Biochemist: The target is the bacterial protein YchA: MSFPYAGEWLTEDEIRAVLDAVHDAVRSICYQVAEDARRIRAALTTTGQTLLTRQTRRFRLVVKESDHPCWLDEDDENLPVVLDAIVNRGARFSSVEMYLVSDCIEHILSCGLACDVLRIPDEPPRRWFDRGVLREVVREARTEIRSMADALAKIRK

The starting minibinder is: SRDVLRSVAEIFVEFIESGDDDDEEDLLGLVADLFEAYEYVDDEEEKEVLKKLLDSFDEVVSSGSPEARYKFIYELLKFAAEIE

Computed backbone of the complex, before any changes:
Amino acid sequence: MSFPYAGEWLTEDEIRAVLDAVHDAVRSICYQVAEDARRIRAALTTTGQTLLTRQTRRFRLVVKESDHPCWLDEDDENLPVVLDAIVNRGARFSSVEMYLVSDCIEHILSCGLACDVLRIPDEPPRRWFDRGVLREVVREARTEIRSMADALAKIRK
Amino acid sequence: SRDVLRSVAEIFVEFIESGDDDDEEDLLGLVADLFEAYEYVDDEEEKEVLKKLLDSFDEVVSSGSPEARYKFIYELLKFAAEIE
């Protein structure tokens, strides 16, 4: 007996009360674990869905959920923050892919990947990608367009 | 050894998917299976994985904190994913 009655003889009623409290505590833990496990597993399971489509003058930006692996280390200081957001704020946690697609020919001009993305429903998607990744994706798309334009100019000569 | 870890991972997946009034027995059964696997497995690396899971569960019970609970769940999910 590790409860407040240590060092004394317990009555039958006191023994029953201790056993009931132990059962209640274990039962509560089991329900909490089961409920949270379902939420966390669902939030870590990717469906490949399109998260965002944005049209510009010359191309379409498409952002999709990716199944690229992204597991945090057990001692990562961000892990408690991520898991709390999943359970209490409806967050999702996954890798995310970005595509720049030409409108004219449905050609992928460039792509980028962000790992370990926490998506909270009320927060803006521009936080999903580092500025460096976004800049590189745009630069690669412009380079691809220039390469195609140069190739066309040679043919016309 | 690999078969033992796979069996534990499958039991965990079944626990998550059951979602009924057997949750108490299922979780206690899972923890008992982790304990038995720890004593059966001879490989030191596999034994260390199982010990971490058991220590995590002990923290859930002793602390009662949501953080300990989330960590335990995450470690089990990661374990199951890595066994695949």
């Amino acid at each position: 007996m590790s409860f407040p009655y240590a060092g004394e003889w317990l009555t039958e009623d006191e023994i029953r009360a201790v056993l009931d409290a132990v059962h209640d505590a274990v039962r509560s833990i089991c329900y909490q674990v089961a409920e949270d496990a379902r939420r966390i597993r669902a939030a870590l399971t990717t469906t490949g869905q399109t998260l965002l489509t944005r049209q510009t003058r010359r191309f379409r930006l498409v952002v999709k959920e990716s199944d690229h692996p992204c597991w945090l280390d057990e001692d990562d200081e961000n892990l408690p923050v991520v898991l709390d957001a999943i359970v209490n704020r409806g967050a999702r946690f996954s890798s995310v892919e970005m595509y720049l697609v030409s409108d004219c020919i449905e050609h992928i001009l460039s792509c980028g990947l962000a790992c370990d993305v926490l998506r909270i429903p009320d927060e803006p998607p521009r936080r999903w990608f580092d500025r460096g990744v976004l800049r590189e994706v745009v630069r690669e798309a412009r380079t691809e367009i220039r390469s195609m334009a140069d190739a066309l100019a040679k043919i016309r000569k | 050894s690999r078969d033992v870890l796979r069996s534990v991972a499958e039991i965990f997946v079944e626990f998550i998917e059951s979602g009924d009034d057997d949750d108490e027995e299922d979780l206690l059964g899972l923890v008992a299976d982790l304990f038995e696997a720890y004593e059966y497995v001879d490989d030191e690396e596999e034994k260390e994985v199982l010990k971490k899971l058991l220590d995590s569960f002990d923290e859930v019970v002793s602390s009662g904190s949501p953080e300990a609970r989330y960590k335990f769940i995450y470690e089990l999910l990661k374990f199951a994913a890595e066994i695949e």

Structural biologist: Every structure here is a computed model, and every binding outcome is a prediction from those models, not a measurement.

Biochemist: The first trial makes E24L and L28Q in the binder's second helix. Glu24 lies against the target's Arg27 and Cys30, and Leu28 against its Val26. Would the variant be preferred?

Structural biologist: No, the starting design is predicted to bind better and remains the parent. Leu24 meets target Cys30 and Tyr31, Gln28 only grazes the target, and binder Asp23 loses its salt bridge to Arg38. Removing an acid near arginine and making a hydrophobic contact polar could both cost something.

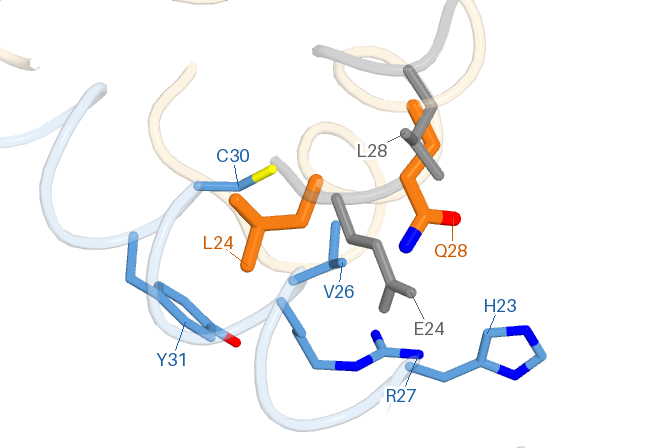
E24L and L28Q by target Val26, Arg27, Cys30 and Tyr31, with old side chains gray, new ones orange and target residues blue. Dashes in these pictures mark polar contacts in a single prediction; some don't hold up in repeat predictions, and the text doesn't count them.

Biochemist: Next come E17R and K78E. Binder loop residue Glu17 pairs with target Arg41. Lys78, in the fourth helix, rests on target Trp71, hydrogen-bonds to Leu72's backbone and pairs with Glu74. Which way would binding move?

Structural biologist: Sharply downward, by prediction, with no reliable binding arrangement. Both reversals would put like charges together, a plausible cause.

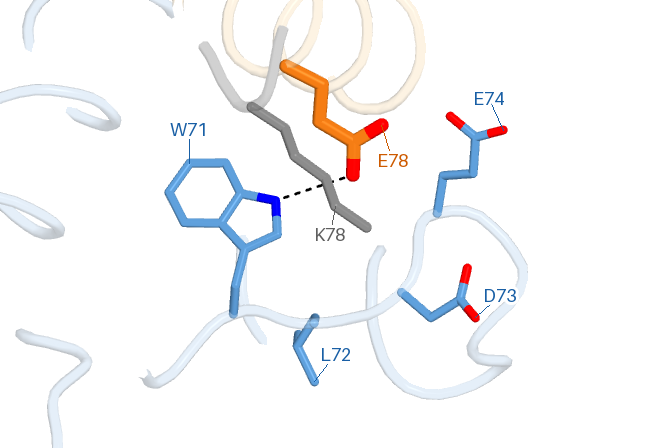
K78E beside target Trp71, Leu72, Asp73 and Glu74.

Biochemist: E17L removes that same acid, and L27Q replaces a binder leucine touching target Cys30 and Val33. How is the favourability of binding affected?

Structural biologist: It is predicted to fall steeply, and the binder has no convincing placement. Leucine cannot form the salt bridge, and glutamine probably suits that nonpolar patch poorly.

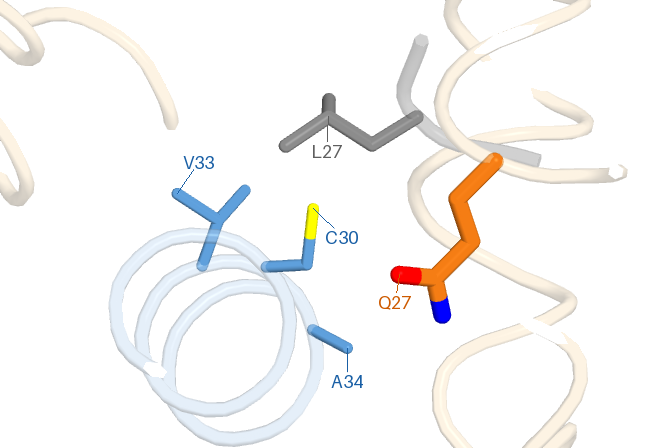
L27Q, overlaid on the parent's pose, near target Cys30, Val33 and Ala34.

Biochemist: What about R69L with K78L? Besides Lys78, this replaces the fourth helix's Arg69, which hydrogen-bonds to target Gln32, touches Val33 and pairs with Asp36. Is binding diminished?

Structural biologist: Yes, greatly, in the prediction. The complex is too uncertain to read, but leucines can supply neither the hydrogen bonds nor the charges these acidic sites seem to favor.

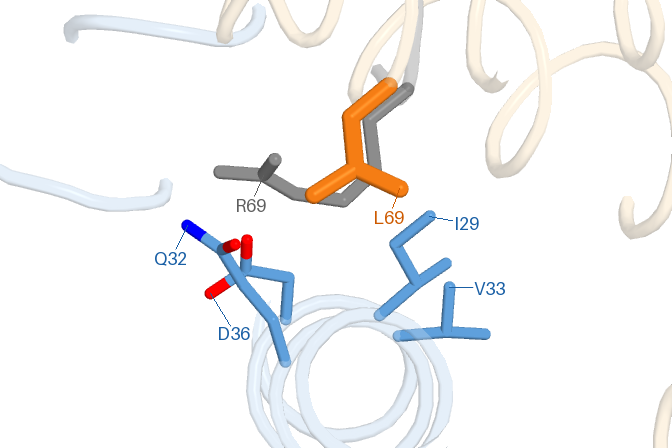
R69L near target Gln32, Val33 and Asp36.

Biochemist: Take L77V and A81L. Binder Leu77 contacts target Ile40, Arg41 and Trp71, and Ala81 also touches Trp71. Would skipping this variant mean missing a better binder?

Structural biologist: No, predicted binding declines heavily, leaving no trustworthy pose. Valine may not reach far enough, while leucine at 81 may crowd the tryptophan.

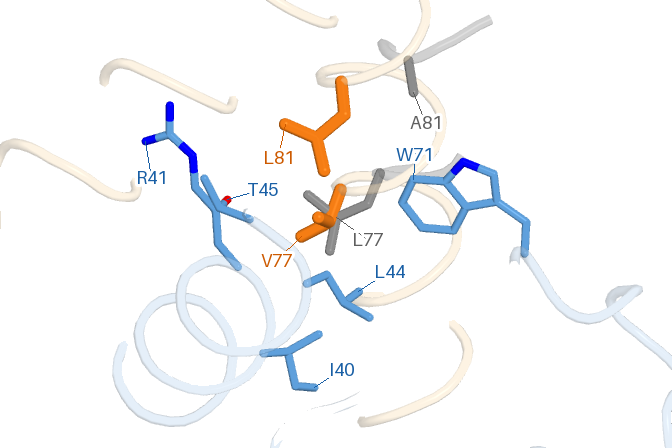
L77V and A81L around target Ile40, Arg41 and Trp71.

Biochemist: Now L28E and Y70F. Binder Leu28 touches target Val26, while Tyr70 spans target Asp36, Ile40, Leu83, Asp84 and Val87. Is the pair likely to be harmful?

Structural biologist: Yes, very harmful in the model, which settles on no clear complex. A charge beside valine could be costly, as could losing the hydroxyl in a partly polar site.

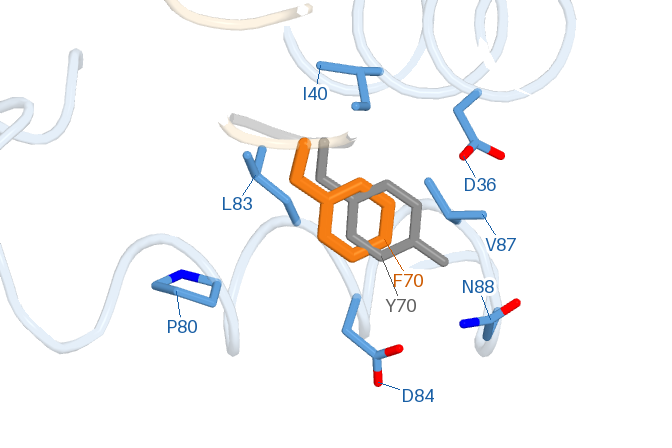
Y70F among target Asp36, Ile40, Leu83, Asp84 and Val87.

Biochemist: S18Y changes a binder loop serine that just brushes target Arg38, and K78V replaces the lysine at target Trp71, Leu72 and Glu74. Would this be preferred over the parent?

Structural biologist: No, the parent has better predicted binding. Tyr18 finds no lasting partner. Val78 touches Glu74 but loses the tryptophan contact, hydrogen bond and salt bridge, suggesting that lysine's length and charge both help.

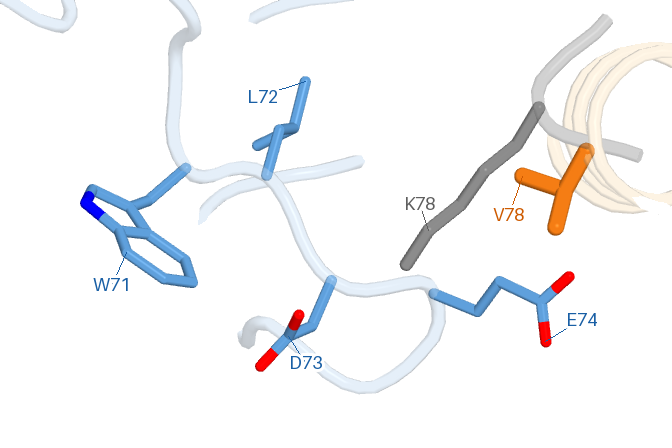
K78V beside target Trp71, Leu72 and Glu74.

Biochemist: Suppose the parent acquires D23N and I73N. Its Asp23 touches target Tyr31 and Ala34 and pairs with Arg38. Ile73, in the fourth helix, covers target Val33, Asp36, Ala37 and Ile40. Where does binding go?

Structural biologist: Downward, most likely, going by the model. Asn23 loses steady contact. Asn73 hydrogen-bonds to Val33's backbone and still touches Asp36 and Ala37, but that may not repay burying an amide and losing the salt bridge.

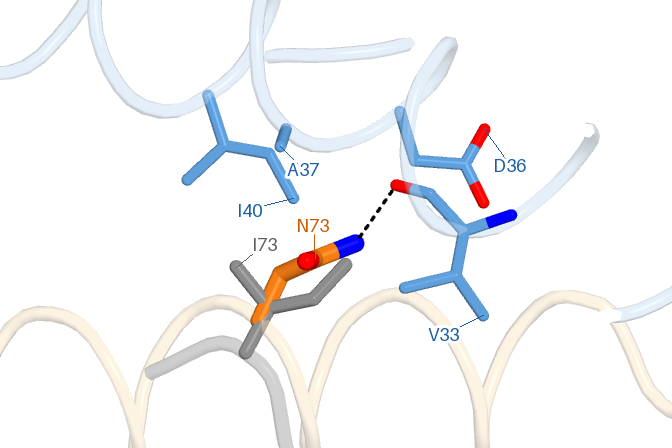
I73N against target Val33, Asp36, Ala37 and Ile40.

Biochemist: L28I reshapes the binder leucine on target Val26, and R69F replaces the arginine at target Gln32, Val33 and Asp36. What happens to the favourability of binding?

Structural biologist: The prediction is a large drop, without a dependable pose. Phenylalanine, like leucine earlier, cannot pair with Asp36, though the isoleucine may share the blame.

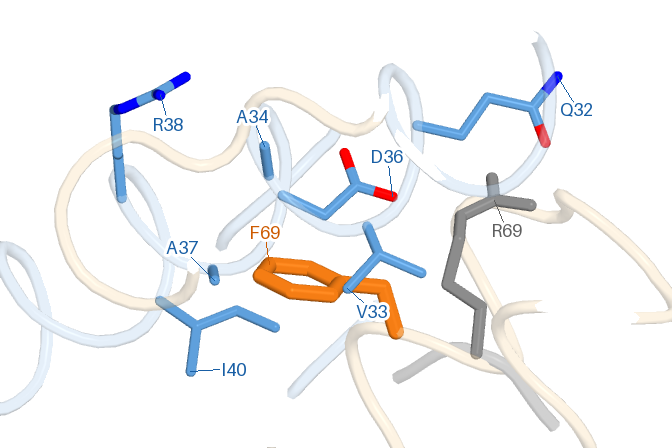
R69F, overlaid on the parent's pose, near target Gln32, Val33 and Asp36.

Biochemist: Consider Y70V and L77Q, at the binder tyrosine reaching target Leu83 and Val87 and the leucine between target Ile40 and Trp71. Is binding diminished?

Structural biologist: Yes, severely by prediction, and the binder's position is unresolved. Shrinking one side chain and making the other polar probably strips away much of the hydrophobic contact.

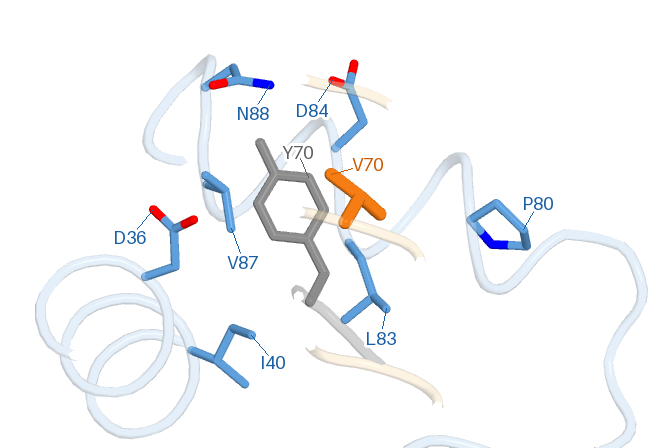
Y70V near target Ile40, Leu83 and Val87.

Biochemist: S18P alters the binder serine near target Arg38, and I73A shortens the isoleucine over target Val33, Asp36, Ala37 and Ile40. Would skipping this one mean missing a better binder?

Structural biologist: Yes, it is predicted to bind better and becomes the parent. Pro18 makes no steady contact and Ala73 keeps only Asp36 and Ala37. Binder Phe12 now reaches target Ala37 and Val61 reaches Ile29, although Asp23's salt bridge goes. Alanine may let the helices settle closer, and proline may stiffen the loop.

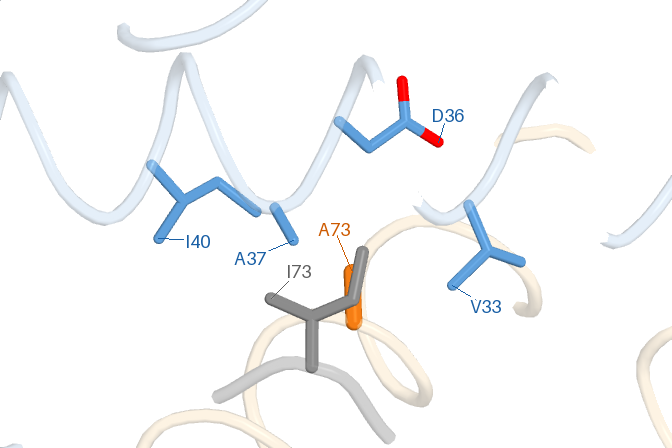
I73A facing target Val33, Asp36, Ala37 and Ile40.

Biochemist: Next are D22V and Y70F. Binder loop residue Asp22 has no stable target partner, while Tyr70 now also hydrogen-bonds to target Asn88. Is harm likely?

Structural biologist: Yes, the predicted loss is large. Val22 stays unengaged, and Phe70 keeps the ring's contacts but loses the hydrogen bond. Both variants carrying Y70F fare badly, which points to the hydroxyl without isolating it.

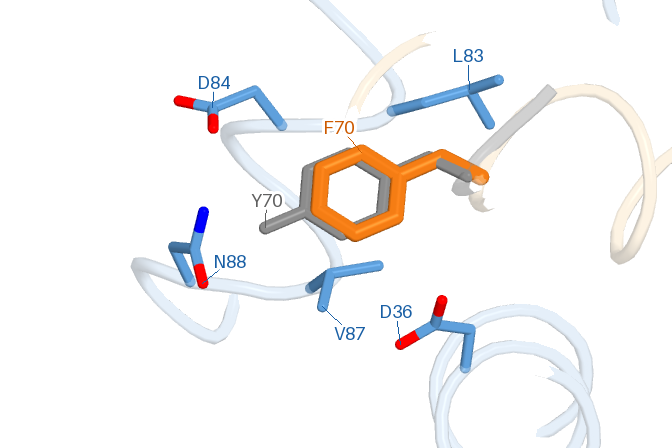
Y70F beside target Asp36, Leu83, Val87 and Asn88.

Biochemist: E24D shortens the binder acid lying on target Arg27 and Tyr31, and A73I restores isoleucine opposite target Asp36 and Ala37. Would this variant be preferred?

Structural biologist: No, the model favors the parent. Asp24 gains a salt bridge to Arg27, and Ile73 regains Val33 and Ile40. However, binder Phe12 and Leu77 lose Ala37, and Tyr70 loses Asn88. The bulkier side chain may prop the surfaces apart.

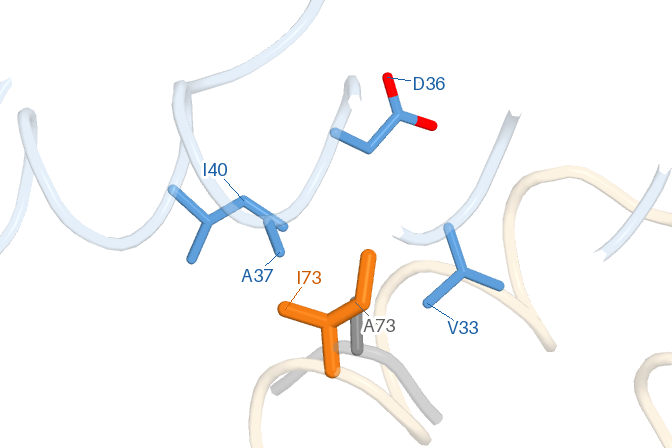
A73I against target Val33, Asp36, Ala37 and Ile40.

Biochemist: Suppose the parent takes F15V and L27M. Phe15, in its first helix, touches target Ala34, and Leu27 touches target Cys30. Which way would binding move?

Structural biologist: Upward, the prediction says, so this is the new parent. Val15 makes a backbone hydrogen bond to Arg38, Met27 reaches both Cys30 and Val33, and binder Asp23 recovers its salt bridge to Arg38. Flexible methionine may fit the patch better, while removing the ring may make room near Arg38.

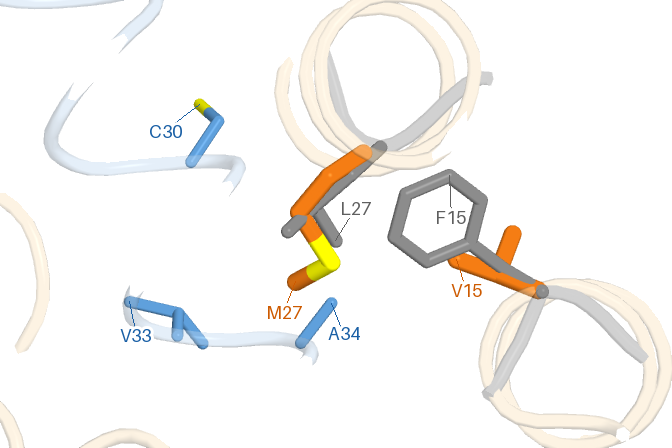
L27M and F15V near target Cys30, Val33 and Ala34.

Biochemist: Now L28P and F72M. Binder Leu28 currently sits on target Cys30, and Phe72 on target Val33. How does the favourability of binding change?

Structural biologist: It drops a long way in the model. Met72 keeps Val33, but Pro28 loses its hold on the target, and binder Phe12 and Asp23 shed contacts too. Proline probably distorts the second helix.

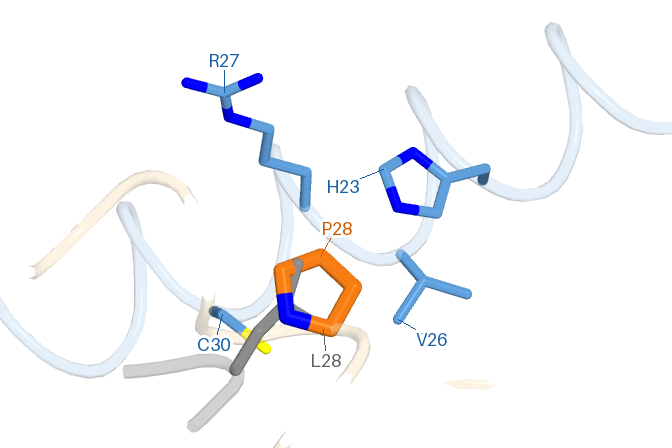
L28P near target Val26, Arg27 and Cys30.

Biochemist: E24G removes a binder side chain that touches target Tyr31 and now pairs with Arg27. E44P changes a third-helix residue with no steady target contact. Is binding diminished?

Structural biologist: No, it is predicted to be enhanced, and both edits carry forward. Gly24 only skims the target, but binder Asp22 takes over the salt bridge to Arg27, Glu25 hydrogen-bonds to His23, and Ile16 gains Ala34. Glycine may let the neighbouring acids reposition. Contacts reveal no role for Pro44.

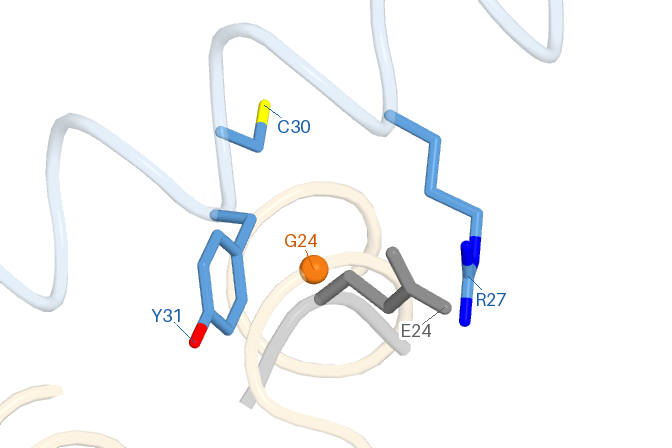
E24G beside target Arg27, Cys30 and Tyr31.

Biochemist: Then there are A73I and K78I. Binder Ala73 faces target Asp36 and Ala37. Lys78 holds target Trp71 and Leu72 and now pairs with Asp73. Would skipping this variant mean missing a better binder?

Structural biologist: No, predicted binding declines, so the parent stays. Ile73 again adds Val33 and Ile40, but Ile78 touches only Glu74, and binder Asp22 loses Arg27. The added hydrophobic contact apparently fails to replace the lost polar ones.

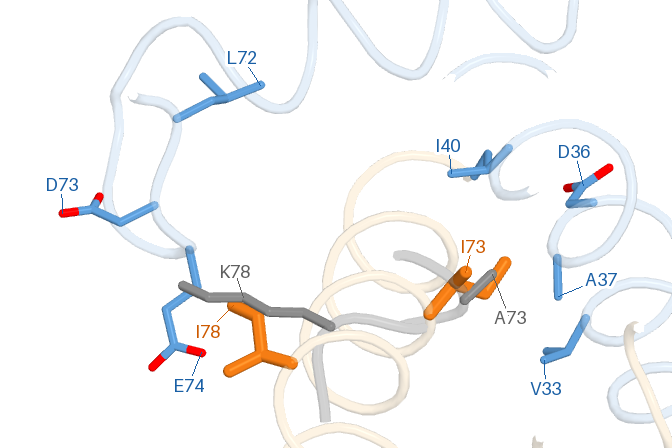
A73I and K78I with target Val33, Asp36, Ala37, Ile40, Leu72, Asp73 and Glu74.

Biochemist: Which design is best overall?

Structural biologist: The one carrying F15V, S18P, E24G, L27M, E44P and I73A. It has a confidently modelled interface and is predicted to bind far better than the start: SRDVLRSVAEIFVEVIEPGDDDDGEDMLGLVADLFEAYEYVDDPEEKEVLKKLLDSFDEVVSSGSPEARYKFAYELLKFAAEIE

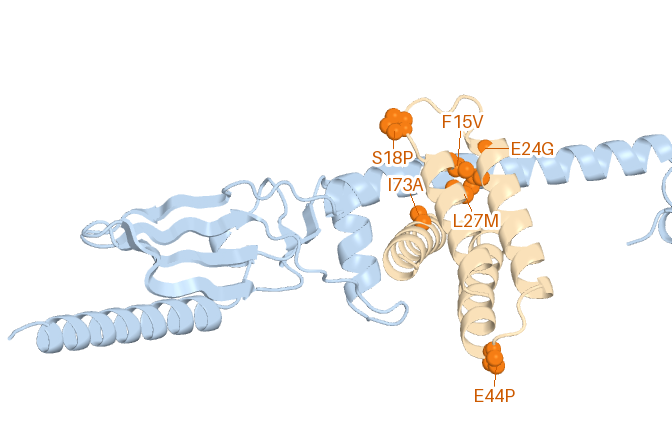
The final complex, with the target pale blue, the binder pale orange and side chains that differ from the start as orange spheres.

Biochemist: What does this target want from a binder?

Structural biologist: Edits came in pairs, so individual preferences are inferences. The predictions favor a hydrophobic face on the binder's fourth helix: Tyr70, hydroxyl included, on target Leu83 and Val87, Tyr74 on Leu44, Trp71 and Leu79, and Leu77 between Ile40 and Trp71. Small alanines suit 73 and 81. Long basic side chains flank this face, with Arg69 at target Asp36 and Lys78 at the acidic loop beside Trp71.

Elsewhere they favor nonpolar Met27 and Leu28 on target Cys30, Ile16 on Ala37, and less bulk at 15 and 24. Binder acids at 22, 23 and 25 complement target Arg27 and Arg38. They disfavor removing Glu17, Arg69 or Lys78, putting polar residues at 27, 28 or 77, placing proline at 28, and enlarging 73 merely to add contacts.